A tryptophan on a short helix marks the site on the target, a bacterial cyclophilin-like domain-containing protein, where aromatic side chains lie among charged ones. The binder is a 124-residue nanobody (VHH).

Target sequence: MKADMRIKSDVYSITLNNTKAAKDFAAMMPITLTLEDYAGSEKISDLPSRLDRSDSPAGTDAKKGDIAYYAPWGNIALFYGDARFAHGLVALGKIDEGSKMLSLYGNRFEATFEISE

Starting nanobody: EVQLVESGGGVVQPGGSLRLSCAASGFTSSNSITYWYRQAAGIERELIAAIDDNGRGKYVDSVKGRFTISRDNSENTMYLQMNSLRAEDTGLYYCARLENANSMFVDMSDLDSWGQGTLVTVSS

Here is the predicted structure of the unmutated complex.
């Protein structure tokens, strides 16, 4: 399942996995989120509702380019650095290319997600 | 090693308020996160809130809108303001810290230090 993430005039291609959580996130689109930098490795934003993680593992690690959901906070995370395994972290997909550019937008910016196919 | 001491627990009626404190002492890093956990009888510790060095707070759904986490850097103390308390909020409240954090998404086993807990009882 493909989506676009638009930040200012830049557009990034996103590939979502086939989990219920990823489908729930896709169902929110089009959606604009305010992303904030956290700890120098991820950009995060609260989601307006919880995602169904019943078909996802209890936890996962994350790598540069991954898109994940952290169930305890109800937020999405876009990783431009690696993160260790954490229970409650749910994989949604990845930014196909260019995730390292996330560090260049500053500590706080808007991103608009929209299904592309 | 950071030492953490919780205080402010007590007995309140449903609908009441309490303010918990977590005082930190010892050597701390510049990139730390303080977490509040609680534990009811017969239940595993559960995460309820966290605050980073910039004062950014996060909350689980069961306490959003009722609890506020904050910090006072001049006294190296973090607070949990608990309003509209309910019977299910009864439990032992712990603060914990992660030093040199590169993510807010961590397991309890990865946290560097824990307080001894302060008891909150909500009963009529």
């Amino acid at each position: 399942m493909k989506a676009d993430m638009r930040i200012k005039s830049d557009v990034y291609s996103i590939t979502l996995n086939n989990t219920k959580a990823a489908k729930d996130f896709a169902a929110m689109m089009p959606i604009t989120l305010t992303l904030e930098d956290y700890a120098g490795s991820e950009k995060i934003s609260d989601l307006p509702s919880r995602l169904d993680r019943s078909d996802s593992p209890a936890g996962t690690d994350a790598k540069k380019g991954d898109i994940a959901y952290y169930a305890p906070w109800g937020n999405i995370a876009l990783f431009y650095g690696d993160a260790r395994f954490a229970h409650g972290l749910v994989a949604l997909g990845k930014i196909d290319e260019g995730s390292k550019m996330l560090s260049l937008y500053g500590n706080r910016f808007e991103a608009t997600f929209e299904i592309s196919e | 090693e950071v030492q953490l001491v919780e205080s402010g627990g007590g007995v309140v009626q449903p609908g009441g308020s309490l303010r918990l404190s977590c005082a930190a002492s010892g050597f701390t890093s510049s990139n730390s996160i303080t977490y509040w956990y609680r534990q009811a009888a017969g239940i595993e510790r559960e995460l309820i809130a966290a605050i980073d060095d910039n004062g950014r707070g996060k909350y689980v759904d069961s306490v959003k809108g009722r609890f506020t986490i904050s910090r006072d850097n001049s006294e190296n103390t973090m607070y949990l303001q608990m309003n509209s308390l309910r019977a299910e909020d009864t439990g032992l409240y712990y603060c914990a810290r992660l030093e040199n954090a590169n993510s807010m998404f961590v397991d309890m086993s990865d946290l560097d230090s824990w307080g001894q807990g302060t008891l909150v009882t909500v009963s009529s």

All structures and effects on binding are computed, not measured. Numbering runs sequentially along each chain and follows no antibody scheme.

Initially, binder Leu47, Ala50, Lys58 and Val60 surround that tryptophan, Trp73, while CDR3 sets Phe105 among target Tyr70, Phe79 and Leu89. Each mutant is made from and compared with the working design, the best so far.

As a variant of the starting design, D52E in CDR2 is a weaker predicted binder. Binder Asp52 rests against target Tyr38. Glutamate keeps the charge but may be too long, although the mutant has no reliable pose to confirm this.

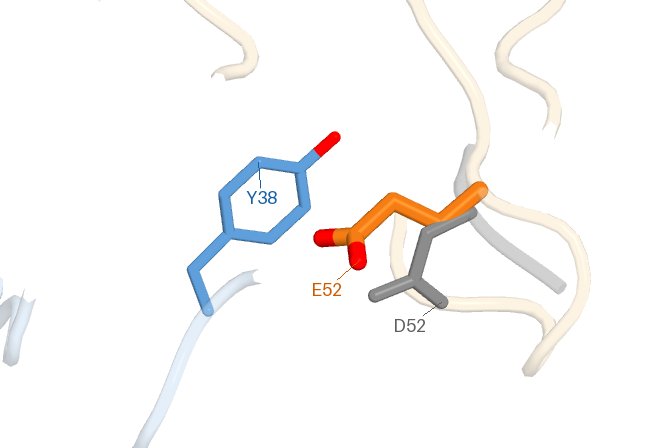
D52E beside target Tyr38, with the old side chain gray, the new one orange and target residues blue. Here and below, any dashes link polar atoms that lie close in one sampled model; the discussion ignores those that don't recur across predictions.

If I33W and N102H are made, binding is predicted to be far poorer. In the binder, CDR1 Ile33 grazes target Tyr38, and the CDR3 Asn102 backbone hydrogen-bonds to target Ser41. Either larger side chain might crowd the interface, but the mutant cannot be placed confidently.

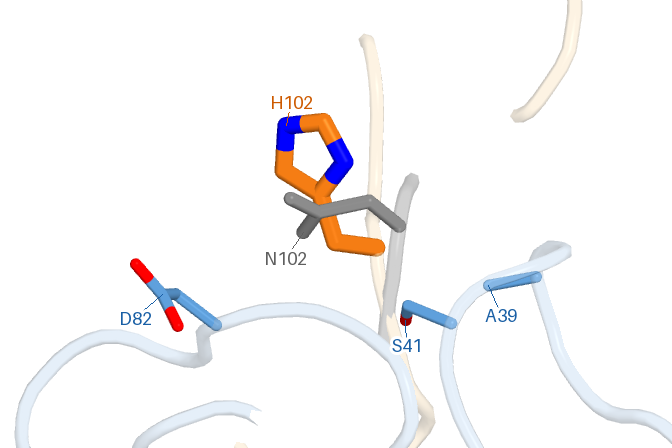
N102H near target Ala39, Ser41 and Asp82.

Y59F with F105L greatly weakens predicted affinity. Binder Tyr59, in CDR2, only brushes target Pro72 and Trp73, whereas Phe105 fills a largely hydrophobic pocket. Losing that ring is the likelier cause, though the mutations are not separated and the pose is uncertain.

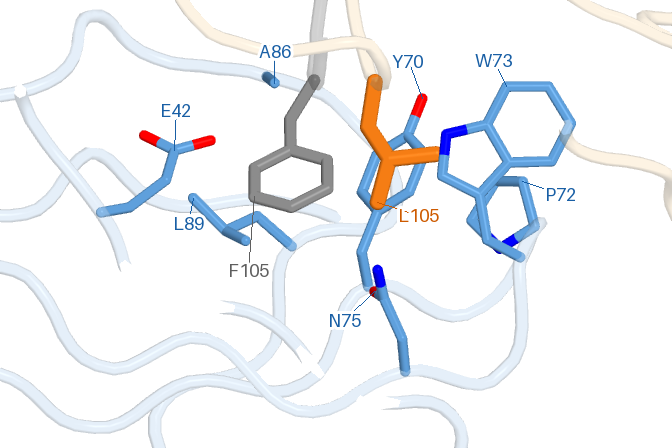
F105L laid onto the earlier pose, among target residues including Tyr70, Trp73 and Leu89.

Computed binding holds about steady with K58Q in CDR2, and the mutation is not kept. Binder Lys58 forms a salt bridge with target Asp46 and lies against Trp73. Glutamine loses the bridge but touches target Tyr38, Ile44 and Trp73, while binder Arg56 loses its bridge to target Glu36. The added packing may offset the lost charge pairing.

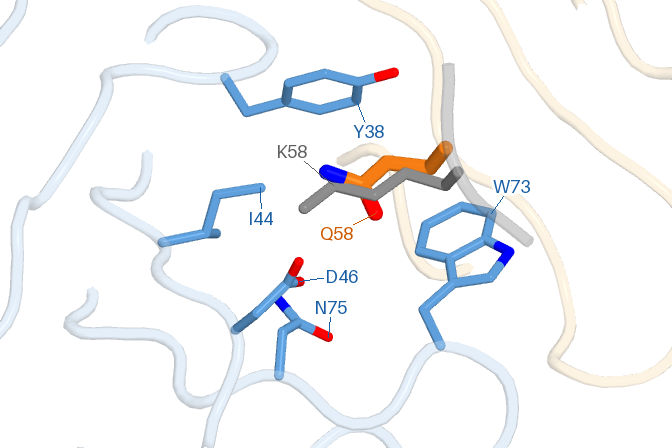
K58Q with target Tyr38, Ile44, Asp46, Trp73 and Asn75.

The N102P mutant is a weaker predicted binder than the working design. Proline restricts the backbone and lacks an amide hydrogen, so it may disturb this position's backbone bond to target Ser41. No dependable pose is available to check.

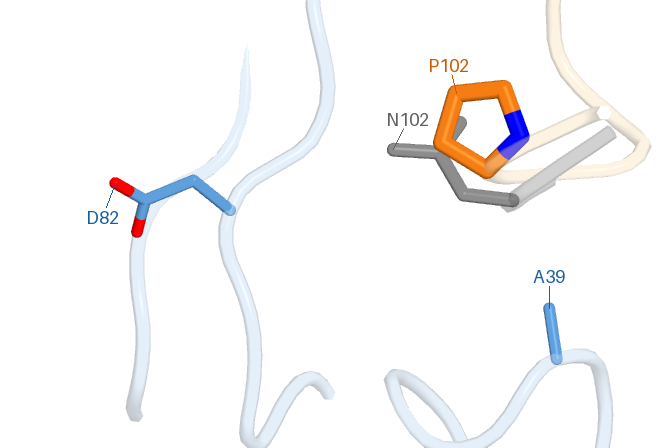
N102P near target Ala39 and Asp82.

If V106A is made in CDR3, binding is expected to be better, and this mutant becomes the working design. Valine only skims target Tyr70 and Ala86, and alanine skims Tyr70 alone. Neighbouring binder Phe105 gains contact with target Ala86 and gives up Glu42 and Trp73, suggesting that a smaller neighbour lets the ring settle differently.

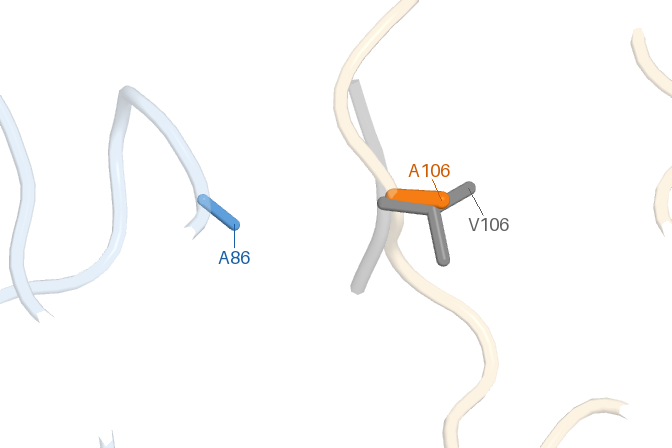
V106A beside target Ala86.

D110P in CDR3 sharply lowers modelled affinity. Binder Asp110 forms a salt bridge with target Arg84. Proline removes the charge and constrains the loop, and both may matter, though the mutant's placement is unreliable.

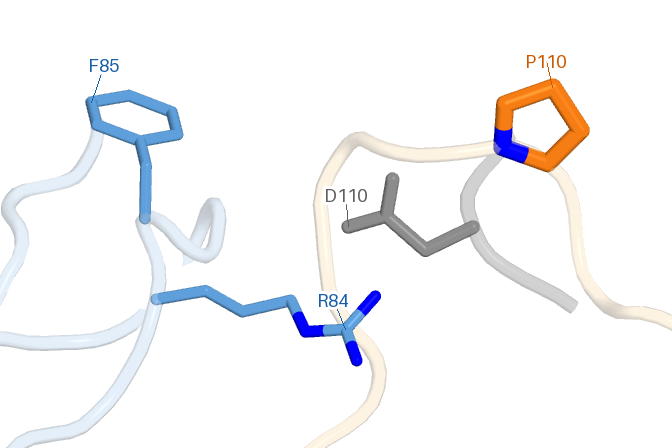
D110P laid onto the earlier pose, near target Arg84 and Phe85.

The predicted verdict on Y35F in CDR1 is improved binding, and the mutation is carried forward. Both rings make only marginal contact with target Trp73. Elsewhere, binder Asn31 gains a backbone hydrogen bond to target Tyr38 and binder Met104 reaches target Ile44, while binder Ser103 loses its bond to target Glu42. Removing the hydroxyl therefore seems to act indirectly.

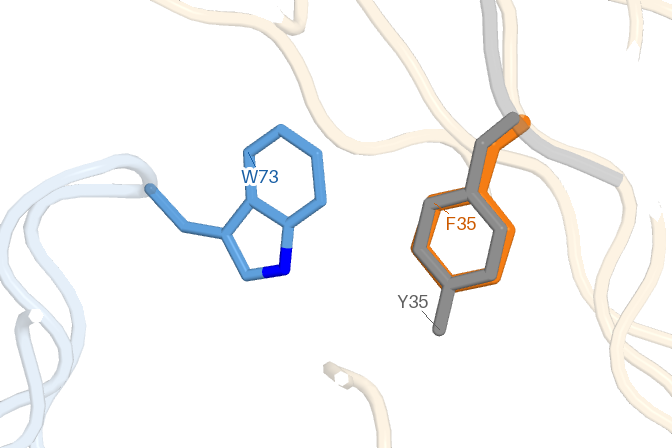
Y35F beside target Trp73.

As a variant of this updated design, D52E is a weaker predicted binder. Glutamate still lies against target Tyr38, but binder Met104 loses contact with target Ile44. The extra methylene may unsettle nearby packing.

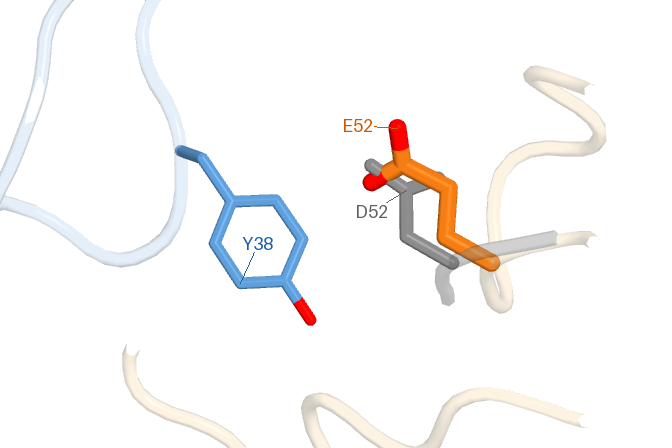
D52E in the updated design, beside target Tyr38.

With M104N and D110V together, binding is expected to be far poorer. Binder Met104 lies against target Tyr38 and Ile44, with backbone hydrogen bonds to Glu42 and Trp73, while binder Asp110 pairs with target Arg84. Neither replacement keeps a stable contact, and the nanobody docks differently. A hydrophobic anchor and a charge pair vanish together, so their shares are unknown.

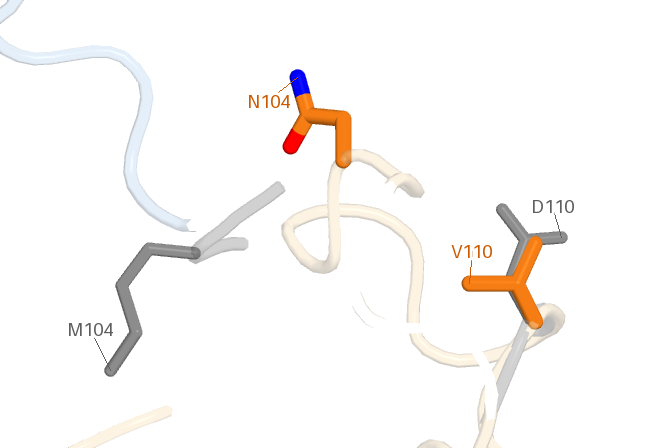
M104N and D110V, with the old binder laid onto the new pose and no target residue close enough to draw.

Combining K58Q with N102D weakens computed affinity. Binder Gln58 stays against target Trp73 without the Asp46 bridge, and binder Asp102 retains the backbone bond to target Ser41. The earlier neutrality of K58Q points toward the new negative charge, near target Asp82, but that result comes from a different background.

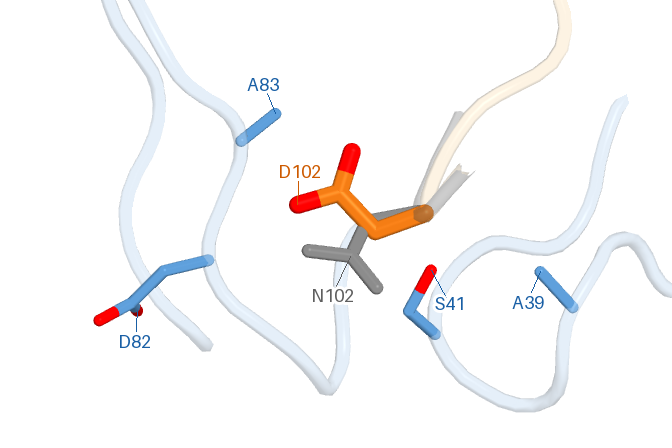
N102D with target Ala39, Ser41, Asp82 and Ala83.

For D110S, the predicted verdict is worsened binding. Serine makes no lasting target contact in place of the bridge to Arg84. This single mutation supports a role for the charge itself, consistent with the proline and valine mutants.

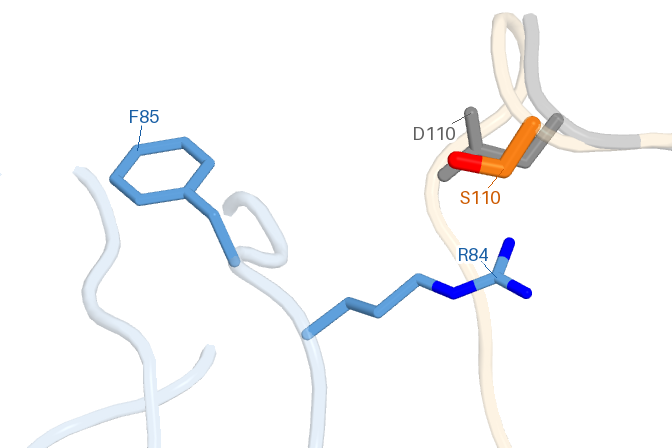
D110S near target Arg84 and Phe85.

The K58F mutant is a far weaker predicted binder. Phenylalanine meets target Ile44 and Trp73 but cannot pair with Asp46. Binder Ser103 regains its bond to target Glu42, yet binder Asn31 loses its bond to target Tyr38, and binder Met104 loses its hold on target Glu42 and Ile44. Since glutamine forfeits the same bridge at less cost, the ring's bulk probably matters.

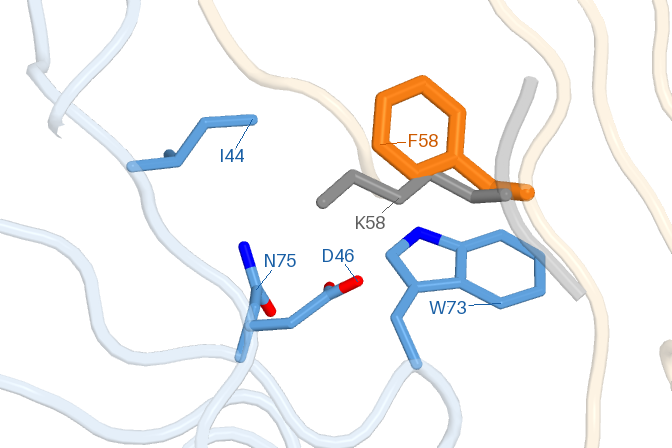
K58F with target Ile44, Asp46, Trp73 and Asn75.

If N31F and F105R are made, modelled binding is far poorer. Binder position 31 loses its contacts with target Tyr38 and Ala39, and binder Ile33 and Asp52 also leave Tyr38. Binder Arg105 bridges to target Glu42 and still touches Tyr70, Phe79 and Ala86, but not Leu89. A charge probably suits this pocket badly, though neither mutation is isolated, and new contacts elsewhere do not compensate.

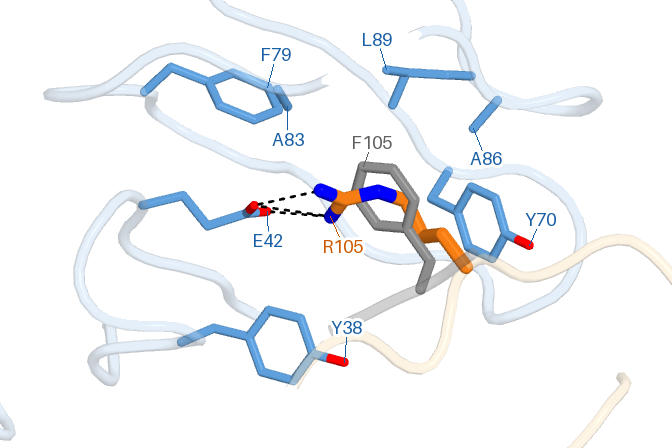
F105R among target residues including Glu42, Tyr70, Phe79 and Leu89.

D52Y with R56Y, both in CDR2, greatly reduces predicted affinity. Binder Arg56 bridges to target Glu36, bonds to the Asp37 backbone and lies against Ile44, whereas tyrosine there hardly reaches the target. Binder Tyr52 keeps contact with target Tyr38 and adds a hydrogen bond to Trp73, as binder Met104 loses its own. The lost arginine, the bulk at position 52 or both may be responsible.

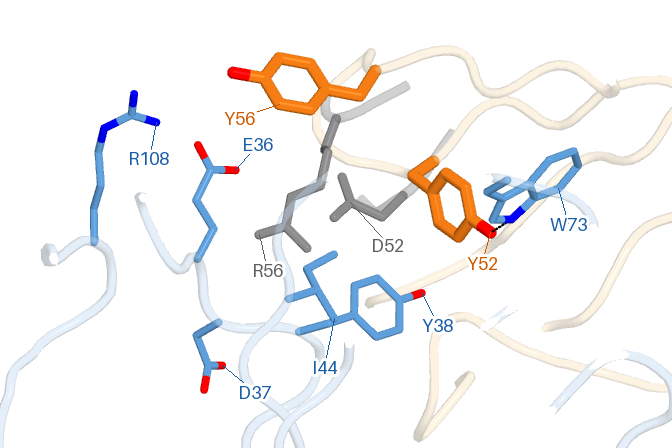
R56Y and D52Y with target residues including Glu36, Asp37, Tyr38 and Trp73.

The computed verdict on S30I with S103N is improved binding, and both mutations are kept. Binder position 30, in CDR1, has no persistent target contact before or after. In CDR3, Asn103 turns serine's glancing contacts into packing and a hydrogen bond with target Glu42, and binder Lys58 gains a bond to target Asn75. The longer polar side chain plausibly helps, but it is not tested alone.

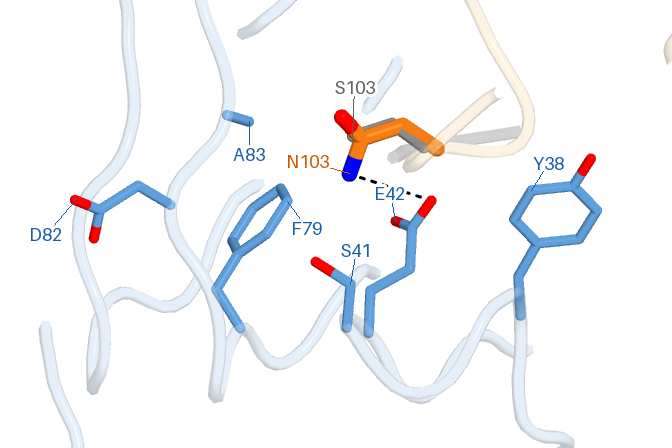
S103N among target residues including Tyr38, Glu42 and Phe79.

The best design overall carries S30I, Y35F, S103N and V106A. It is predicted to bind far better than the start, with a confidently modelled interface.

Final nanobody: EVQLVESGGGVVQPGGSLRLSCAASGFTSINSITFWYRQAAGIERELIAAIDDNGRGKYVDSVKGRFTISRDNSENTMYLQMNSLRAEDTGLYYCARLENANNMFADMSDLDSWGQGTLVTVSS

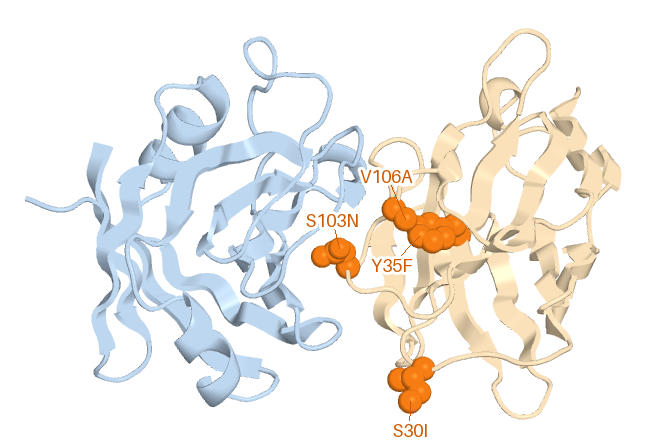
The final complex, with the target pale blue, the binder pale orange and side chains that differ from the start as orange spheres.

The predictions favor a binder with hydrophobic anchors in CDR3: Phe105 against target Tyr70, Phe79, Ala86 and Leu89, and Met104 against target Tyr38 and Ile44, although both are varied only in double mutants. Around them, binder Asp110, Arg56 and Lys58 complement target Arg84, Glu36 and Asp46 respectively. The evidence for charge is clearest at Asp110, while position 58 tolerates glutamine in the starting background.

At the binder's supporting positions, the predictions favor a short aspartate at 52, a small alanine at 106, phenylalanine at 35, and asparagine at 102 and, alongside Ile30, at 103. They disfavor proline at 102 or 110, a ring at 58, longer side chains at 52, and mutants that shrink the hydrophobic anchors or make them polar, even when a new salt bridge appears.